# Mutating a nanobody against RHTO0S09e04808g1_1

The target is RHTO0S09e04808g1_1 from Rhodotorula toruloides.

Target sequence: MPFEVVSTSNAPSAVGPYSQAIKTDSLVFVSGCVPLVPETMKVVEGGIEEQTEQAFKNFQAVVEASGCKLTDVVKTTVFLQSLGDFAKVNAIYSRIFGEHKPARSCVEVAKLPLGVLFEIEGIAQLPK

Starting nanobody, numbered sequentially along its chain: QVQLVETGGGLVQAGGSLRLSCAASGNDYVYINMGWYRQAPGKQRELVAAIDFYLKEDYADSVQGRFTISRDNAKNAVYLQMNSLTPEDTAVYFCNAIAAPIGNTEEKYDYWGQGTQVTVSS

In silico complex, binder last:
């Protein structure tokens, strides 16, 4: 059962030895999305709120390119430069997912790529 | 197309400092790697320092601890701060970039500047 590489211009191009996502028979594994603007490959201007919005926009684009909707996401992992931002991040997260509540880990990390404040990865289940 | 323009070369006494700058002209490219090479008369071109898109730095042994590479992704620019210069650092310094079109990072192209002379007098 071969896997499929997911690639879309609606999310930041992969720069390095990884894919935007890998799609198996039943699951999609979405690489960590950082707040890069796909059209410029530069970090979005602003702080945690703007970065969270952009990273989610990128995440949603990869999920959709995989043939899934956000409601098909079953697991997220949220990486924060500071857990002090959790309340702001959680408000945006909740608005984006609405009533859908994926399994979630949220952790503070020593450093994120490019010095960003927010990164999200996830797993989606392919629709039957 | 990408053009690389170096500035900051010149003459300096041993023990002195210089800062090289290089700006890339293409806004529709992602700069996967940027760096500096140097070539002294009669010698092969050698890597001095490099910095990738994720800001991972790499230095030649002969400059480690004396030179610092940095880049400004917003400006598509790379910088080399050269401290504690010696006459052995005298060379033409070339800016280098590996760049790919935004949206197609598999299509990588190698670009070089025209070079800037650095001369360190004893």
């Amino acid at each position: 059962m071969p896997f499929e590489v997911v690639s879309t211009s609606n999310a930041p191009s992969a720069v390095g030895p990884y894919s935007q996502a890998i799609k198996t028979d039943s699951l999609v594994f979405v690489s960590g999305c950082v707040p890069l603007v796909p059209e410029t490959m530069k970090v979005v201007e602003g702080g945690i709120e703007e970065q969270t919005e952009q990273a989610f926009k990128n995440f949603q684009a990869v999920v959709e390119a995989s043939g899934c909707k956000l409601t098909d996401v079953v697991k997220t992992t949220v990486f924060l430069q500071s857990l002090g931002d959790f309340a702001k991040v959680n408000a945006i997260y909740s608005r984006i997912f609405g009533e859908h509540k994926p399994a979630r880990s949220c952790v503070e990390v020593a450093k994120l790529p490019l010095g960003v404040l927010f990164e999200i990865e996830g797993i989606a289940q392919l629709p039957k | 197309q990408v053009q690389l323009v170096e500035t900051g070369g010149g003459l300096v006494q041993a023990g002195g400092s210089l800062r090289l700058s290089c700006a890339a002209s293409g806004n529709d490219y992602v700069y996967i790697n940027m760096g500096w090479y140097r070539q002294a008369p009669g010698k092969q071109r050698e890597l001095v320092a490099a910095i990738d898109f994720y800001l991972k730095e790499d230095y030649a042994d002969s400059v480690q601890g004396r030179f610092t590479i940095s880049r400004d992704n917003a400006k598509n620019a790379v910088y080399l701060q050269m401290n504690s210069l010696t006459p052995e650092d005298t060379a033409v310094y070339f800016c280098n970039a590996i760049a790919a079109p935004i949206g197609n990072t598999e299509e990588k192209y190698d670009y070089w500047g025209q070079g800037t002379q650095v001369t360190v007098s004893s």

Every structure here is modeled, and every verdict on binding is a prediction drawn from the modeled interface, not a measurement.

## 1. Y54D and I102W

Combining Y54D in the binder's CDR2 with I102W in CDR3 gives a variant predicted to bind far worse than the starting sequence. Originally, binder Y54 lies against target V15, P113 and L114, and hydrogen-bonds to target Y18 and the V15 backbone. Binder I102 rests on target E39, T40 and M41.

The variant has no reliable modeled placement. Aspartate may be too short and charged for a largely nonpolar site, or tryptophan too bulky at 102, but the effects cannot be separated.

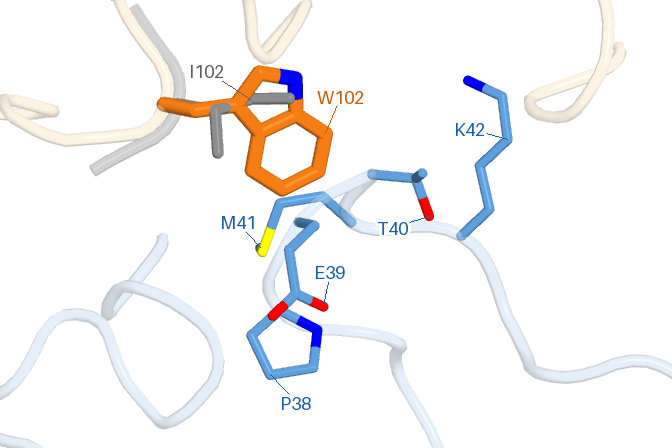
Binder I102W, with the variant overlaid on the earlier pose, shows the old side chain in gray, the new one in orange and target P38 through K42 in blue. Dashes in these pictures mark polar contacts in a single prediction; a bond that most other predictions lack is treated as absent in the text.

## 2. I102Y and T105N

The CDR3 mutations I102Y and T105N together score far below the parent sequence, still the starting nanobody. In the parent, binder T105 touches target S13 and hydrogen-bonds to the target's A14 backbone, while binder I102 covers the target's E39 to M41 stretch. Both CDR3 footholds change at once, and the resulting complex is too uncertain to show which matters more.

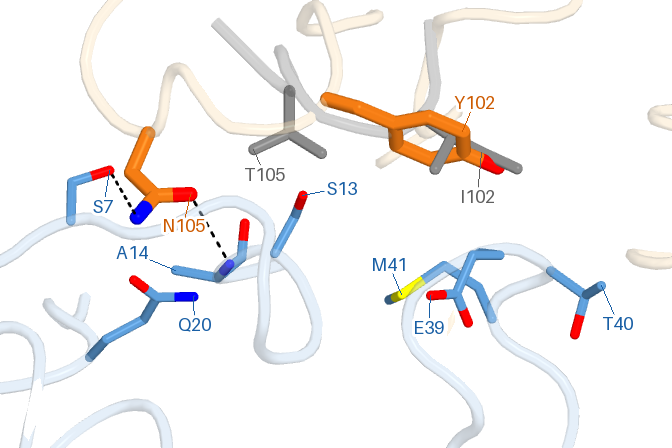
Binder I102Y and T105N are shown with target residues including S13, A14, E39, T40 and M41.

## 3. Y54W and G103S

With Y54W in CDR2 and G103S in CDR3, the variant comes out ahead in the prediction. Binder W54 keeps the hydrogen bond to the target's V15 backbone and the contacts with target P113 and L114. It trades packing on target V15 and a hydrogen bond to Y18 for packing against Y18 and V34. Next to it, binder L55 now reaches target L114.

Binder G103 had a backbone hydrogen bond to target S13, whereas S103 makes no lasting contact. The larger indole ring filling a hydrophobic site is thus a plausible source of the gain, though it is not tested alone. Both mutations enter the parent sequence.

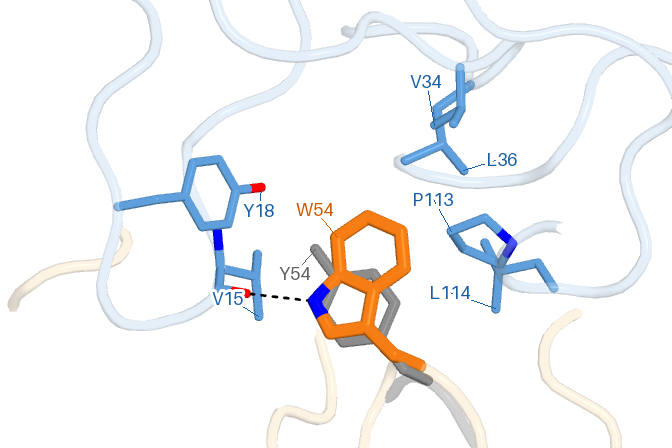
Binder Y54W is shown among target V15, Y18, V34, L36, P113 and L114.

## 4. W54L

On its own, W54L is predicted to be strongly deleterious relative to the new parent. Of tryptophan's partners, leucine retains only target L114. The losses spread: binder I32 leaves target V15, and binder F53 and L55 leave target L114. A new contact between binder V30 and target V15 does not compensate. The large ring seems to help seat the surrounding residues as well.

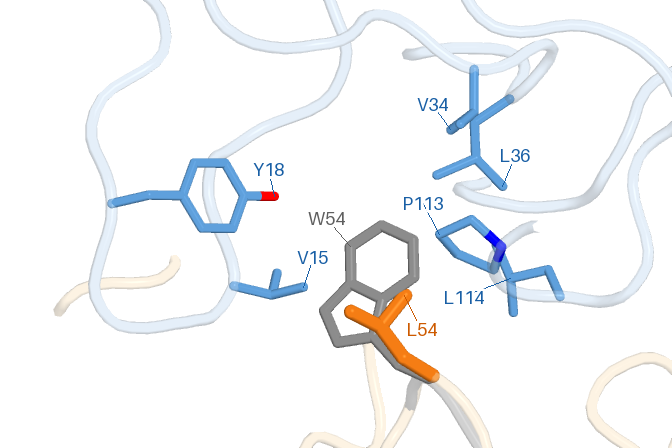
Binder W54L appears with target V15, Y18, V34, L36, P113 and L114.

## 5. V30S and L55M

Pairing V30S in CDR1 with L55M in CDR2 puts the variant far behind in the prediction. In the parent sequence, binder V30 touches target M41 and binder L55 touches target L114; the variant cannot be placed with confidence. Serine may be a poor partner for the nonpolar target methionine, although L55M could also contribute.

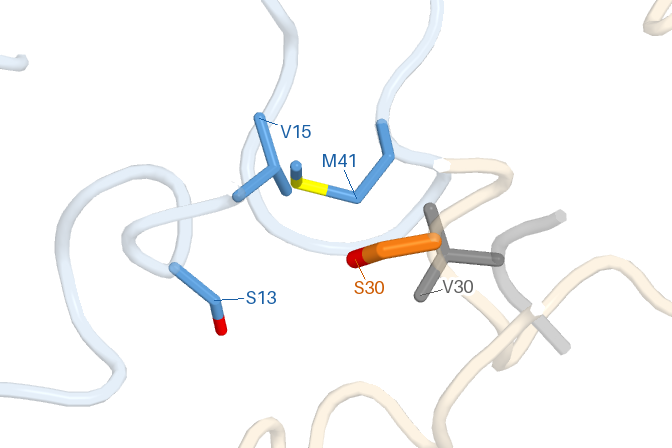
Binder V30S is shown with target S13, V15 and M41.

## 6. W54I

The W54I variant scores far below the parent sequence. Isoleucine reaches only target P113 and lacks the hydrogen bond to the target's V15 backbone. As with leucine, target V15 loses binder I32 and picks up binder V30. Hydrophobicity alone appears insufficient at 54, since neither aliphatic residue offers a broad ring or a side-chain hydrogen-bond donor.

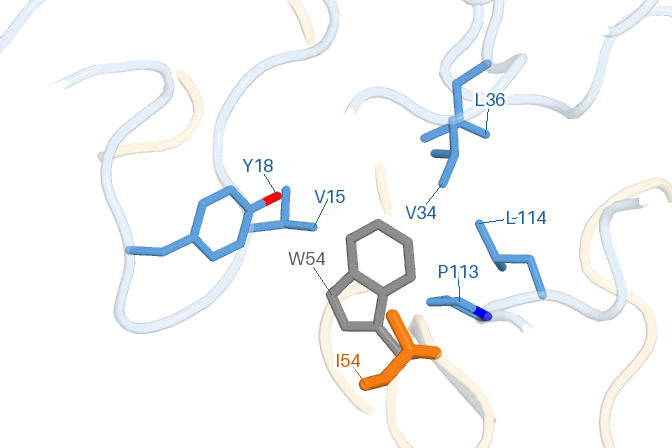
Target V15, Y18, V34, L36, P113 and L114 are drawn around binder W54I.

## 7. Y31P and W54Y

A variant carrying Y31P in CDR1 and the reversion W54Y is predicted to bind far worse than the parent. Binder Y54 recovers its original contacts, which do not include target V34. In the framework, binder N76 loses its hydrogen bond to target K42, and the backbone of binder A74 gains one.

Binder position 31 has no consistent target contact before or after, but proline restricts the backbone and could distort CDR1. The drop therefore cannot be assigned to the reversion alone.

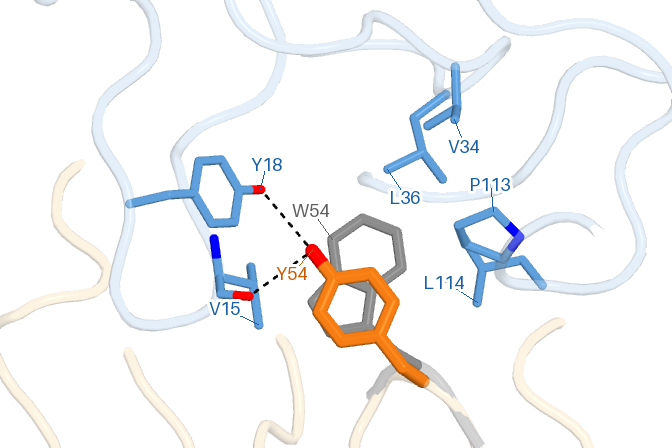
Binder W54Y is shown with target V15, Y18, V34, L36, P113 and L114.

## 8. F53N

The CDR2 mutation F53N comes out far behind in the prediction. Binder F53 normally bridges target V15, L36, M41 and L114, nonpolar side chains from separate stretches of the chain. With asparagine, no dependable binding arrangement emerges. A small polar amide probably cannot replace the phenyl ring in this hydrophobic cluster.

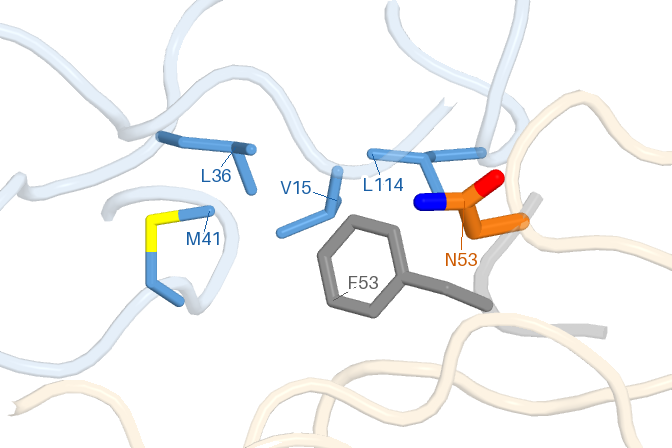
Binder F53N appears beside target V15, L36, M41 and L114.

## 9. I32S and F53I

Together, I32S in CDR1 and F53I in CDR2 are predicted to be highly deleterious. Both parent residues contact target V15, and the variant's position on the target is uncertain. Serine removes nonpolar surface, while isoleucine lacks the reach and flat face of phenylalanine. Either change, or both, could undo the packing around target V15.

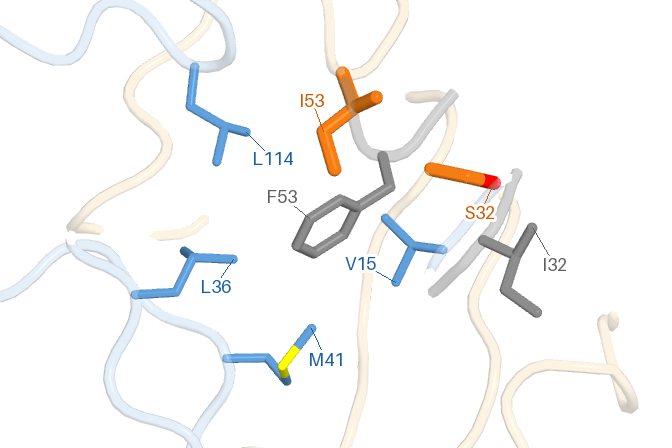
Binder F53I and I32S are shown with target V15, L36, M41 and L114.

## 10. I102H

Introduced alone, I102H scores far below the parent sequence. Histidine still lies against target T40 and M41, exchanges packing on target E39 for a hydrogen bond to its backbone, and bonds through its own backbone to target S13. Binder V30 also gains target V15.

These contacts do not explain the loss. Stripping water from a polar ring may cost more than the new hydrogen bonds return.

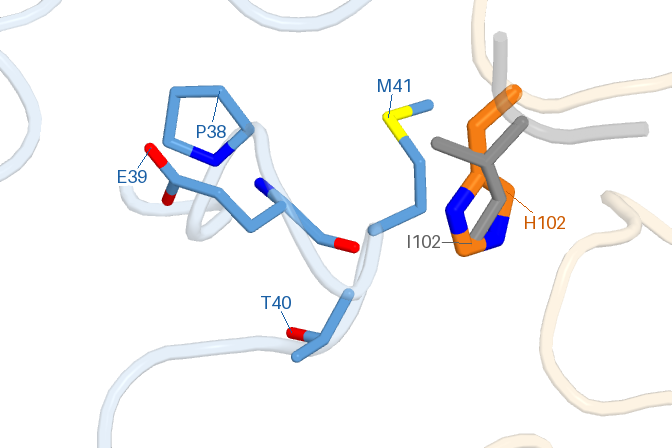
Binder I102H is drawn next to target P38, E39, T40 and M41.

## 11. L55E

The CDR2 mutation L55E is predicted to be beneficial. Glutamate contacts target L114 just as leucine did, so the contacts offer no clear reason. Its methylene groups may preserve the packing while its carboxylate faces water. E55 joins W54 and S103 in the parent sequence.

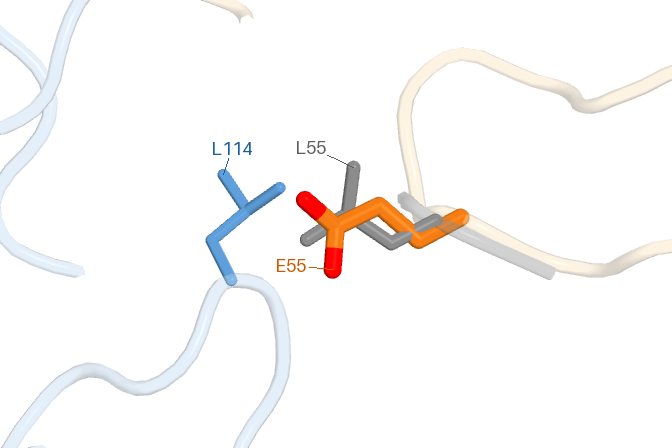
Binder L55E is shown beside target L114.

## 12. F53N

Repeated in the parent that now carries E55, F53N is again predicted to bind far worse. The ring that spans target V15, L36, M41 and L114 is gone, and once more the complex cannot be modeled reliably. The apparent need for a large nonpolar residue at binder position 53 holds in both backgrounds.

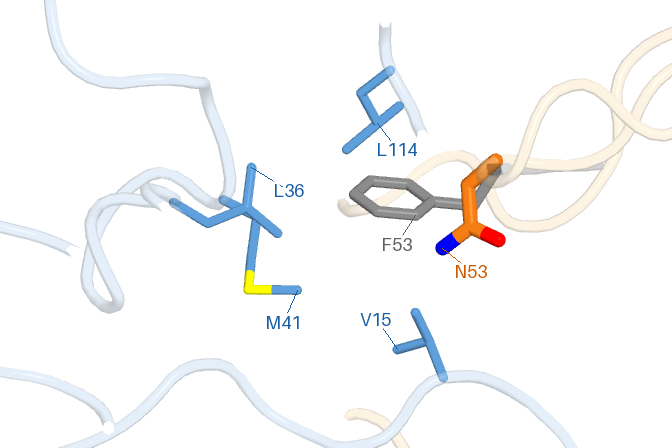
Target V15, L36, M41 and L114 are drawn with binder F53N.

## 13. T105P

In CDR3, T105P is predicted to be roughly neutral. In the current parent, binder T105 both touches and hydrogen-bonds to target S13; proline keeps only the packing. That bond may contribute little, or a stiffer loop may offset its loss. The parent sequence keeps threonine.

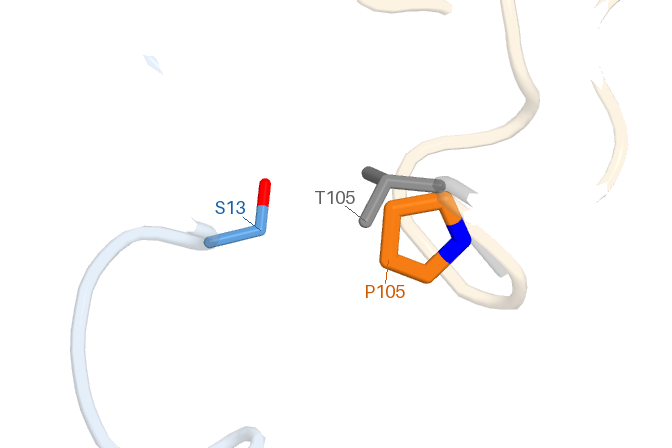
Binder T105P appears next to target S13.

## 14. I32F

The CDR1 mutation I32F scores below the parent sequence. Phenylalanine meets target V15 as isoleucine does, so no lost contact accounts for the result. The wider, rigid ring may simply fit this space less comfortably.

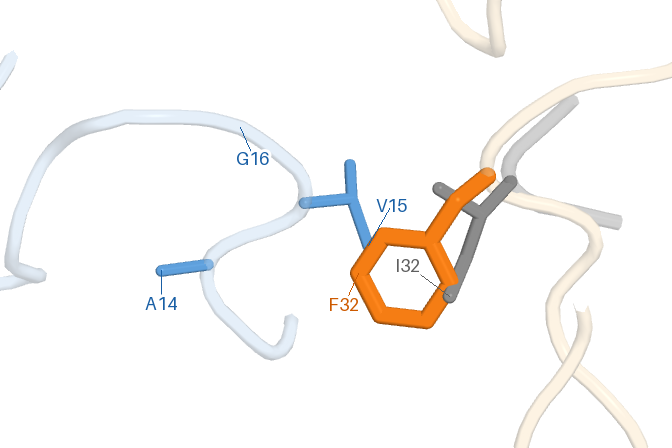
Binder I32F is shown with target A14, V15 and G16.

## 15. I32F and I102P

When I32F is combined with I102P, the variant falls far behind the parent in the prediction. Binder F32 still touches target V15, but binder P102 has no persistent contact, leaving target E39, T40 and M41 without this partner. Because I32F alone has a milder effect, the additional loss probably comes from proline removing that packing or reshaping CDR3.

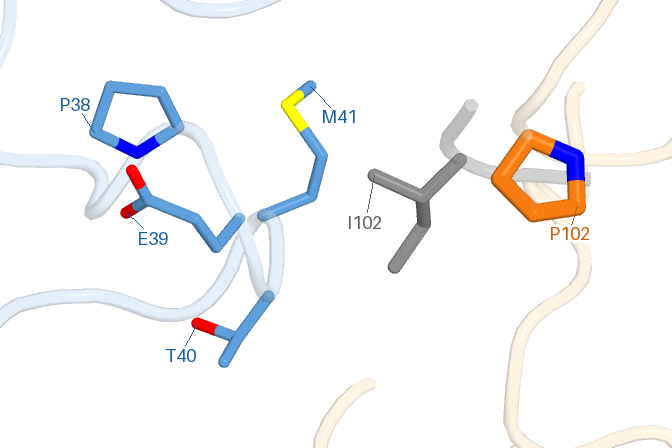
Binder I102P is drawn with target P38, E39, T40 and M41.

## 16. I32L

The I32L variant scores about level with the parent sequence. Leucine maintains the contact with target V15, which binder W54 and T105 now also touch, without a net predicted gain. Position 32 seems to accept another aliphatic residue of the same size more readily than an aromatic one. The parent retains isoleucine.

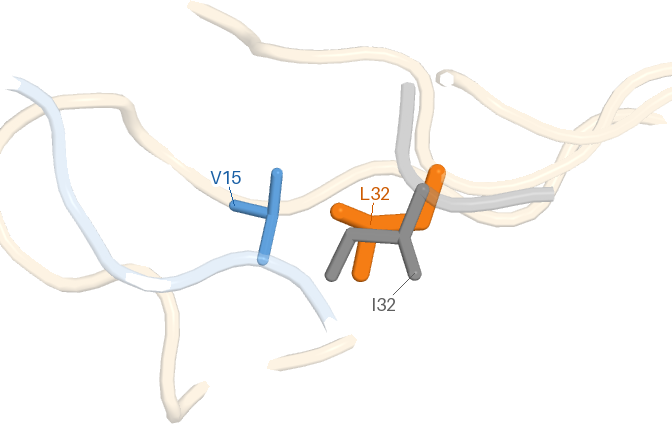
Binder I32L appears beside target V15.

## 17. I102F

With I102F, the nanobody is predicted to bind far worse than the parent. Phenylalanine keeps the contacts with target E39, T40 and M41, but binder V30 loses touch with target M41. The ring may crowd this target loop. Since both a polar and a nonpolar ring fare poorly as single mutations, the compact, branched shape of isoleucine probably matters.

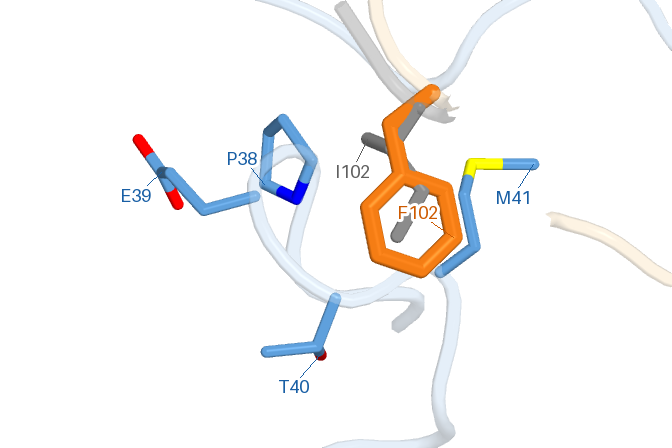
Binder I102F is shown with target P38, E39, T40 and M41.

## What the predictions favor

The best design carries Y54W, L55E and G103S. It is predicted to bind better than the starting nanobody, and its interface is modeled with confidence.

Final sequence: QVQLVETGGGLVQAGGSLRLSCAASGNDYVYINMGWYRQAPGKQRELVAAIDFWEKEDYADSVQGRFTISRDNAKNAVYLQMNSLTPEDTAVYFCNAIAAPISNTEEKYDYWGQGTQVTVSS

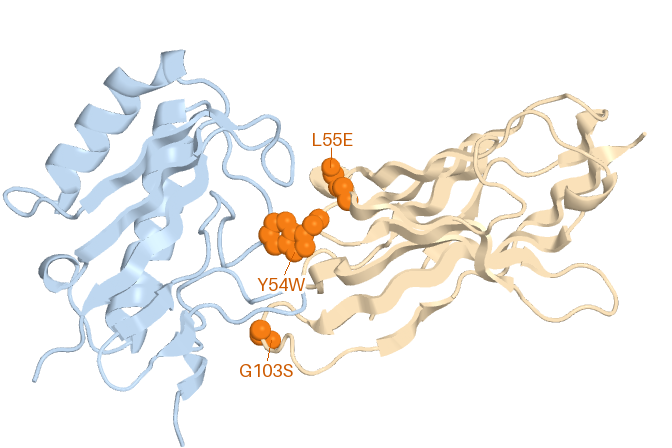
The whole final complex shows the target in pale blue and the binder in pale orange, with the side chains changed by Y54W, L55E and G103S as orange spheres.

Against this site, which is built from target loops, the predictions favor an aromatic pair in CDR2. Binder F53 spans target V15, L36, M41 and L114. Binder W54 fits against target Y18, V34, P113 and L114 while hydrogen-bonding to the target's V15 backbone. Beside them, glutamate is preferred to leucine at binder position 55.

Around that core, the predictions favor compact aliphatic side chains: binder I102 on target E39, T40 and M41, and isoleucine or leucine at binder position 32 on target V15. Binder V30 adds a contact with target M41, and framework N73 and N76 hydrogen-bond to target K42, though none of these three is tested individually. Binder position 105 accepts threonine or proline, and S103 is carried along without evidence of a benefit of its own.

The changes to avoid, according to the predictions, are a small polar residue at binder position 53, an aliphatic one at 54, and an aromatic ring at 32 or 102. Extra hydrogen bonds or contacts do not guarantee a predicted gain; the target appears to favor side chains whose size and shape match each patch.